# Interface edits in a minibinder against a RidA family protein

The target is a RidA family protein from Pseudomonadota, possibly a single domain of it. The site consists mainly of β-strands, with an exposed strand edge beside a tryptophan-centered patch flanked by loops.

Target sequence: MSTVVRGGDFLFVRGLTAVDPQSGERVRGTTASETRQILTHLKQLLEAAGSSLERVVKVNVWLHSMLEAPNMNEVYARFFSDPPPARTVCGARLPDGVKVIIECTALA

Starting 63-residue binder: SSGLEAVIEIPAKNAKAARAELREMLQSAKDNGIDDPEVYENVRSTFSAYIQFLKARGLDDDQ

In silico complex, binder last:
Amino acid sequence: MSTVVRGGDFLFVRGLTAVDPQSGERVRGTTASETRQILTHLKQLLEAAGSSLERVVKVNVWLHSMLEAPNMNEVYARFFSDPPPARTVCGARLPDGVKVIIECTALA
Amino acid sequence: SSGLEAVIEIPAKNAKAARAELREMLQSAKDNGIDDPEVYENVRSTFSAYIQFLKARGLDDDQ
């Protein structure tokens, strides 16, 4: 199953969770640290596919609690400039103890 | 806040697009292994309220 799938003029990035870049294993952290690792990884994936964070048009964020949205947003704002992409943020109990899942659609 | 709400930011500009986004978020929940029925109901309720807001402003379908 590919992490990045191309469909027409768009790239679709499946839900990312925080992983150790060396081992690929899941990393449990704070909401802020998981967000940073995910968005750093997203940037790398998009660039490897010939795109960039600036070409992202929609972001979906799942948080283990909406009470953590300020902690996520403080980090998130550093990766996306004005105007930011469209975004939906939802709270849910997440599998495997993760605090953050991020997926996106970008122009190819 | 209970921590289970959904918040739509920089959202779809009309009700047709908002309904498509609702379908995408429900599929995203499934794809990410989120199976709590309350989450699905909260997502549906949030988008339903937003769709009604768009309709009230004359931003239904078409454009």

All structures and effects on binding described here are computational predictions, not measurements. Target residues are labeled as such; all others belong to the binder.

Initially, the binder's strand pairs with the target through backbone hydrogen bonds from Glu5, Val7 and Glu9 to target Gly91, Val89 and Arg87. Two helices and their connecting loop cover target Trp62. Each mutant is made from, and compared with, the best design so far, called the template.

## p.Glu9Asp, p.Ile10Gly, p.Asp36Glu and p.Lys55Glu

This mutant is predicted to bind far more weakly. Strand residue Asp9 and loop residue Glu36 preserve salt bridges to target Arg87 and Arg93, respectively, and helical position 55 has no steady contact. In the loop after the strand, Gly10 gives up most of isoleucine's packing against target Pro84 and Ala86. These contacts do not establish which edit is responsible.

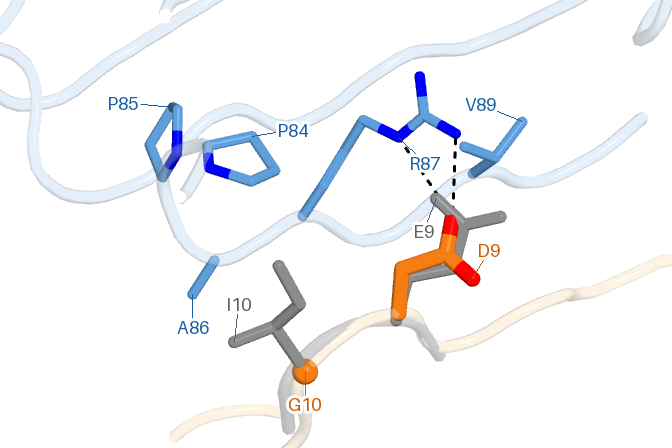
p.Glu9Asp and p.Ile10Gly near target Pro84, Ala86 and Arg87, with old side chains gray, new ones orange and target residues blue. Only one of the repeated predictions is pictured each time, with dashes for its possible hydrogen bonds; the text counts only contacts that most of the models share.

## p.Ala6Pro and p.Glu21Val

Predicted binding is greatly reduced, and the binder cannot be placed reliably. In the template, Ala6 rests on target Cys90, while Glu21 in the first helix bonds with target Lys58 and Thr88. Proline may distort the strand, and valine cannot replace those polar interactions.

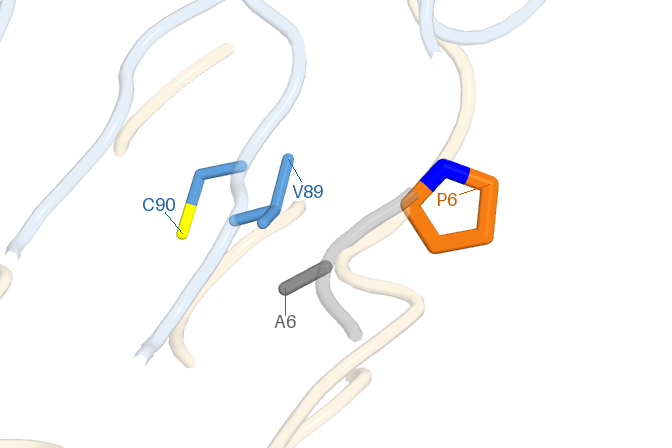
p.Ala6Pro beside target Val89 and Cys90.

## p.Glu21Leu and p.Asn32Val

These first-helix edits are predicted to weaken binding severely, leaving the binding mode uncertain. Asn32 ordinarily lies against target Ile101 and hydrogen-bonds to target Glu103. Both replacements are nonpolar, so they plausibly deprive target Lys58 and Glu103 of polar partners.

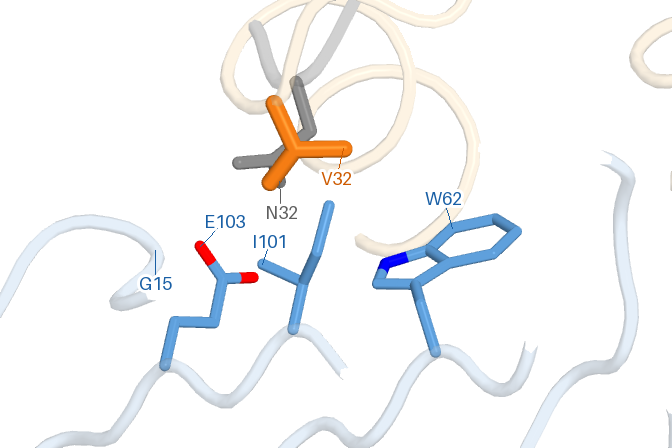
p.Asn32Val with target Trp62, Ile101 and Glu103.

## p.Ser2Pro, p.Glu9Asp, p.Asp36Gln and p.Lys55Glu

The combination is predicted to strengthen binding and becomes the template. Gln36 trades the salt bridge with target Arg93 for packing and a hydrogen bond to that residue's backbone. Asp9 keeps its interactions with target Arg87, Glu5 gains contact with target Met66, and positions 2 and 55 have no steady partner. A longer, neutral amide may suit the target loop, although its contribution is not isolated.

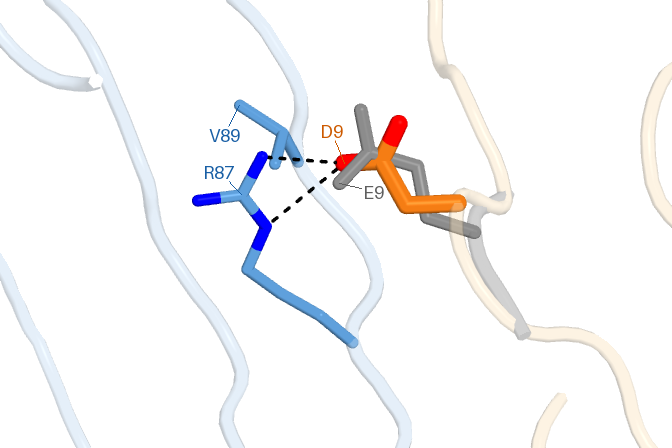
p.Glu9Asp alongside target Arg87 and Val89.

## p.Ile10Met and p.Val39Leu

This pair is predicted to be strongly deleterious. Met10 leaves target Ala86 and only grazes target Arg87, whereas Leu39 in the second helix still meets target Trp62 and Ala92. Gly3, Leu4 and Ala6 lose contacts as Glu21 and Glu24 gain polar ones, suggesting that the new side chains shift the binder.

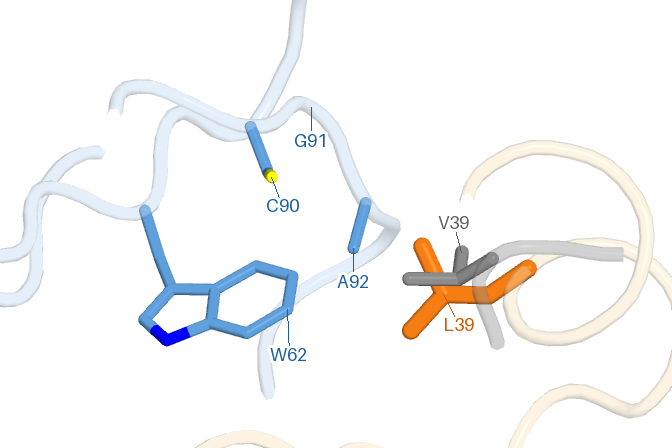
p.Val39Leu near target Trp62 and Ala92.

## p.Ala29Asn and p.Ile34Arg

The mutant is predicted to bind much worse, with no dependable docking arrangement. Ala29 in the first helix and Ile34 in the following loop normally cover target Trp62, and Ile34 also reaches target Ala92 and Leu94. An amide and a charge are probably costly to bury on this hydrophobic patch.

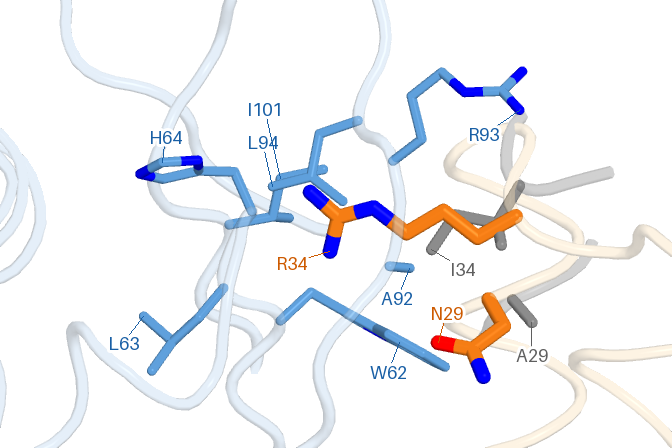
p.Ala29Asn and p.Ile34Arg, overlaid on the template pose, near target Trp62, Ala92 and Leu94.

## p.Ala6Met and p.Tyr50Leu

Predicted binding is improved, and both edits are carried forward. Where alanine met only target Cys90, Met6 also reaches target Thr88; its flexible side chain may cover the strand surface better. Glu5, Glu21 and Phe47 lose packing contacts. Position 50 in the second helix has no steady contact before or after, but could contribute through the binder's fold.

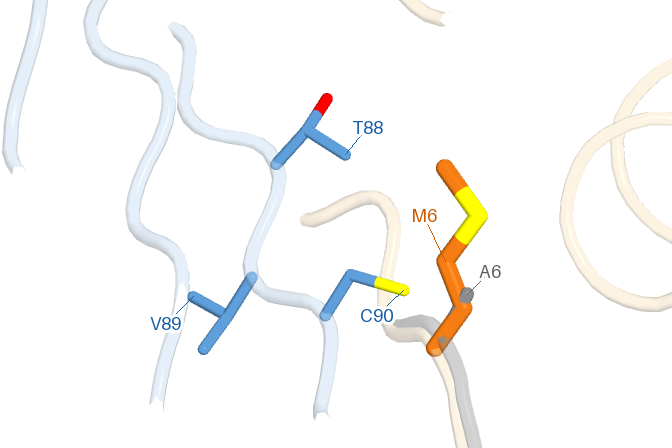
p.Ala6Met beside target Thr88, Val89 and Cys90.

## p.Leu22Glu and p.Lys30Arg

These edits are predicted to be roughly neutral and are not retained. Neither first-helix position engages the target consistently with either side chain, which fits the outcome.

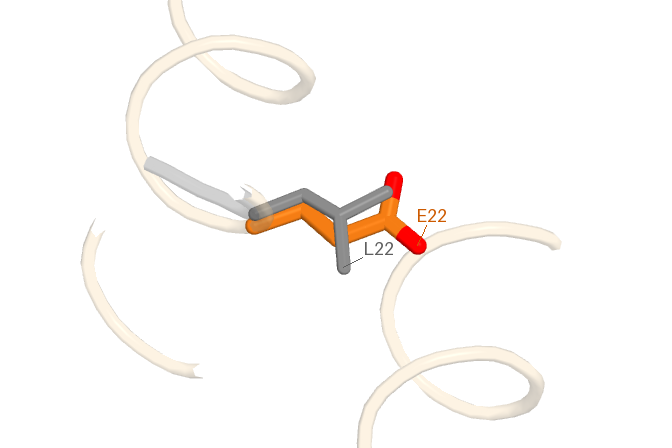
p.Leu22Glu, with no target residue close enough to draw.

## p.Asn32Met and p.Gly33Ile

Predicted binding falls sharply, and the complex has no trustworthy geometry. Methionine cannot reproduce the Asn32 hydrogen bond to target Glu103. Gly33 merely brushes target Pro95 in the template, but a branched residue there may hinder the turn out of the first helix.

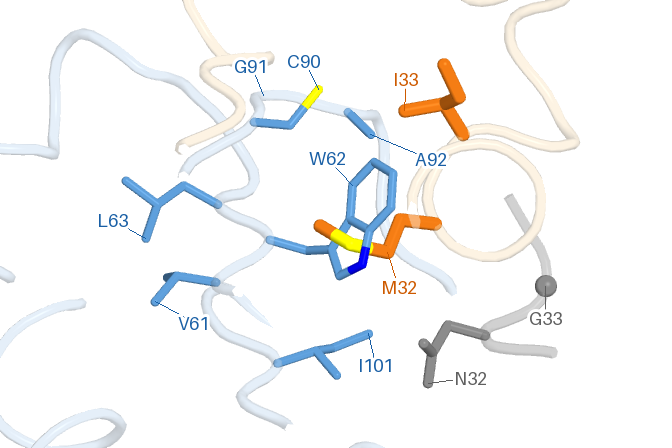
p.Asn32Met and p.Gly33Ile, overlaid on the template pose, near target Trp62, Ala92 and Ile101.

## p.Leu4Arg, p.Glu5His, p.Met6Val and p.Val43Ala

Together, these edits are predicted to weaken binding greatly. In the N-terminal loop, Arg4 makes only glancing contacts where leucine packed against target Ala92. His5 keeps the backbone bond and adds contact with target Met66, but Val6 loses target Thr88. Ala43 in the second helix gives up light contact with target Trp62 and Cys90. Thinner nonpolar packing may be responsible, even though Met25 now reaches target Cys90.

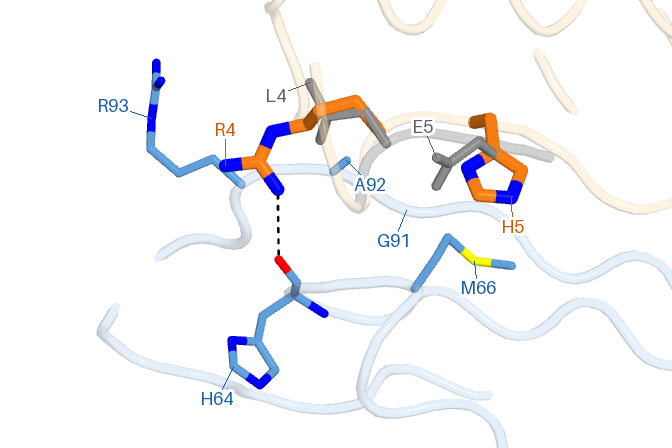
p.Leu4Arg and p.Glu5His near target Met66, Gly91 and Ala92.

## p.Met6Leu and p.Ala29Leu

The double mutant is predicted to bind far worse. Leu6 retains target Cys90 but not target Thr88. Leu29 still sits on target Trp62, while Val39 loses that contact, so added bulk at position 29 may pry the second helix from the ring.

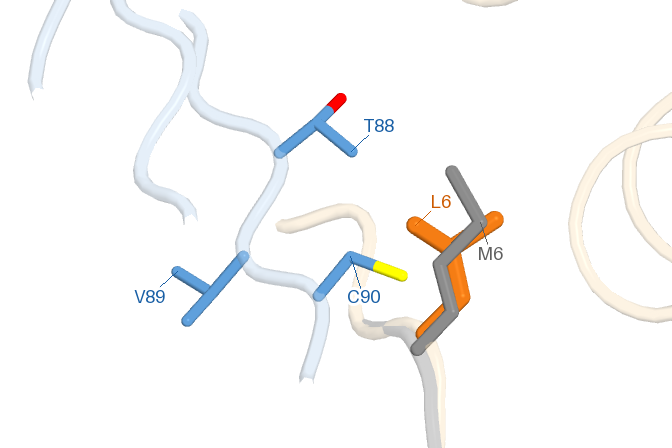
p.Met6Leu with target Thr88, Val89 and Cys90.

## p.Glu21Asn and p.Ile34Glu

These edits are predicted to be highly deleterious, and the binder's placement becomes uncertain. Glu21 only skims target Lys58 in this template, whereas Ile34 nestles among target Trp62, Ala92 and Leu94. A carboxylate in that nonpolar setting is a likely penalty, though Asn21 may contribute.

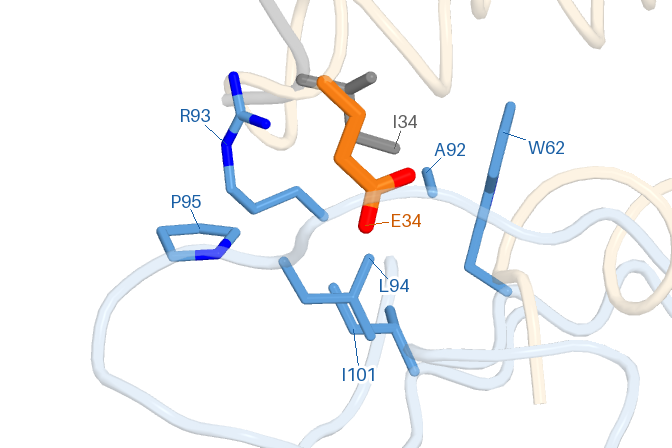
p.Ile34Glu, overlaid on the template pose, near target Trp62, Ala92 and Leu94.

## p.Met6Val and p.Gln36Glu

Predicted binding is essentially unchanged, so the template stays. Glu36 engages target Arg93 just as glutamine does. Val6 keeps target Cys90 and loses target Thr88, but Phe47 takes up that contact and Glu5 regains target Met66, perhaps compensating.

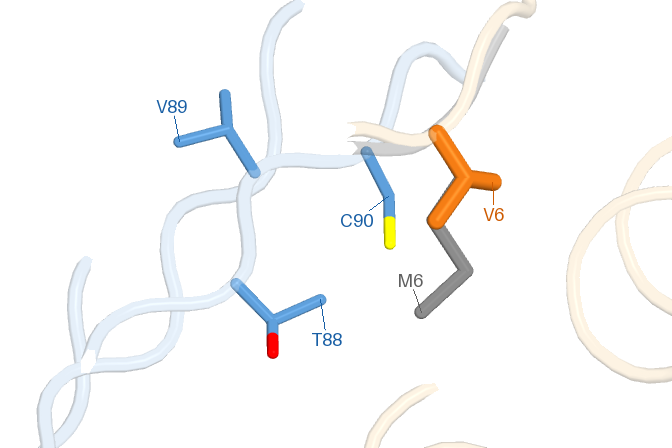
p.Met6Val beside target Thr88, Val89 and Cys90.

## p.Met6Ile, p.Val7Leu, p.Gln36Ala and p.Val39Asn

This mutant is predicted to bind much more weakly. Ile6 loses the packing against target Thr88 and Cys90, and Leu7 keeps target Met66 but forfeits the backbone bond to target Val89. Ala36 releases target Arg93, whose backbone now bonds to Asn39, and position 39 leaves target Trp62. Poorer strand pairing and reduced ring coverage probably both matter.

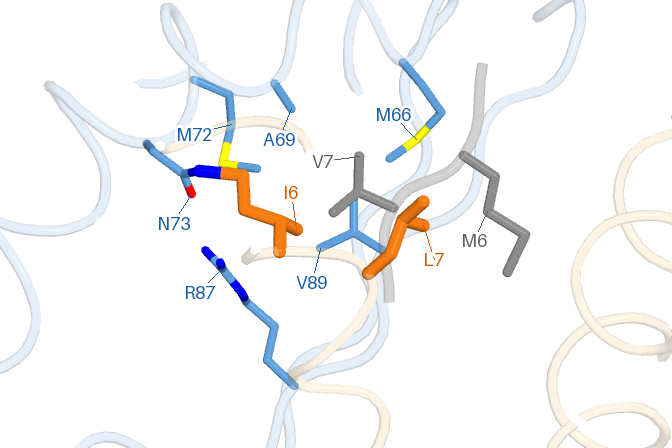
p.Met6Ile and p.Val7Leu, with the template overlaid on the new pose, near target Met66, Arg87 and Val89.

## p.Glu21Arg and p.Gln36His

Predicted binding is steeply reduced, with no reliable model of the complex. Arg21 could be repelled by target Lys58, and the histidine ring may not reproduce glutamine's fit against target Arg93. Both explanations rest on the template's contacts.

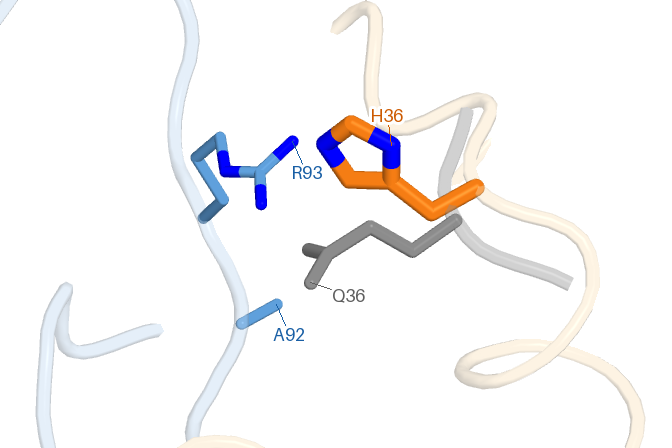
p.Gln36His near target Ala92 and Arg93.

## p.Leu4Ile and p.Ile10Gly

This mutant is predicted to bind more tightly, and both edits are kept. Ile4 exchanges packing against target Ala92 for a light touch on target Gly91, and Gly10 retains little contact with target Ala86. Gly3 also loses its backbone bond to target Met66, and Asp9 its packing against target Arg87. The contacts do not explain the gain.

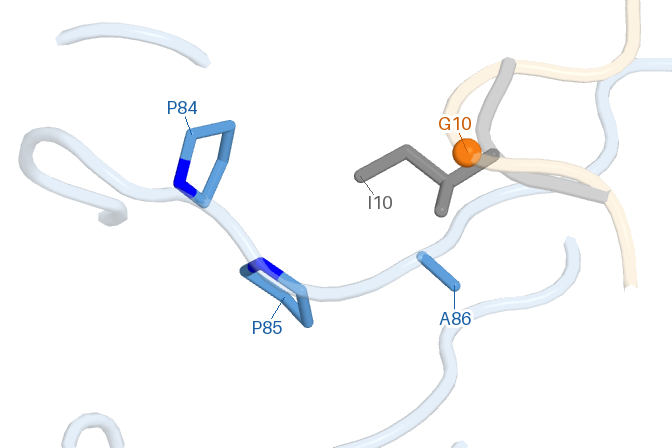
p.Ile10Gly beside target Pro84, Pro85 and Ala86.

## The resulting design

The best design carries p.Ser2Pro, p.Leu4Ile, p.Ala6Met, p.Glu9Asp, p.Ile10Gly, p.Asp36Gln, p.Tyr50Leu and p.Lys55Glu. It is predicted to bind far better than the starting binder, with a confidently modeled interface. Three of these edits also occur in the first mutant, so a poor combination need not disqualify its parts.

Final sequence: SPGIEMVIDGPAKNAKAARAELREMLQSAKDNGIDQPEVYENVRSTFSALIQFLEARGLDDDQ

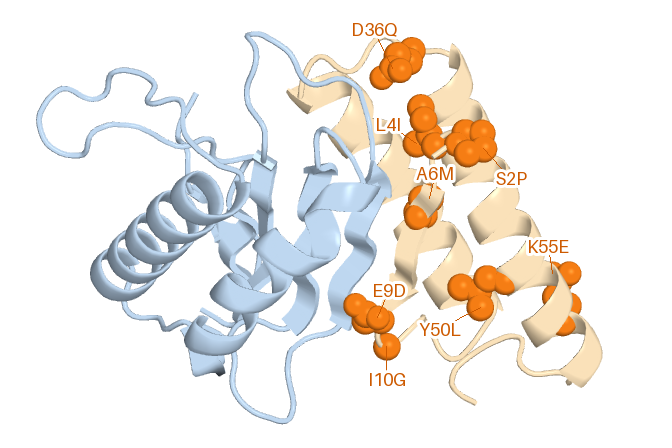
The final complex, with the target pale blue, the binder pale orange and side chains that differ from the start as orange spheres.

## What the target favors

The predictions favor a strand whose positions 5, 7 and 9 pair with the backbones of target Gly91, Val89 and Arg87, with an acidic residue at 9 for the arginine. Methionine at 6 suits target Cys90, and valine is tolerated in one combination.

Around target Trp62, they favor nonpolar Met25, Ala29, Ile34 and Val39, with positions 29 and 39 kept compact. At the rim, polar Ser28 and Asn32 hydrogen-bond to target Glu103, while glutamine at 36, or glutamate in one background, engages the backbone of target Arg93.

Although no edit is tested alone, the predictions argue against proline in the strand, polar or charged residues at 29, 34 and 39, and nonpolar replacements for Asn32. They also favor keeping Glu21: it is not among the final contacts, yet every mutant replacing it is predicted to bind far worse.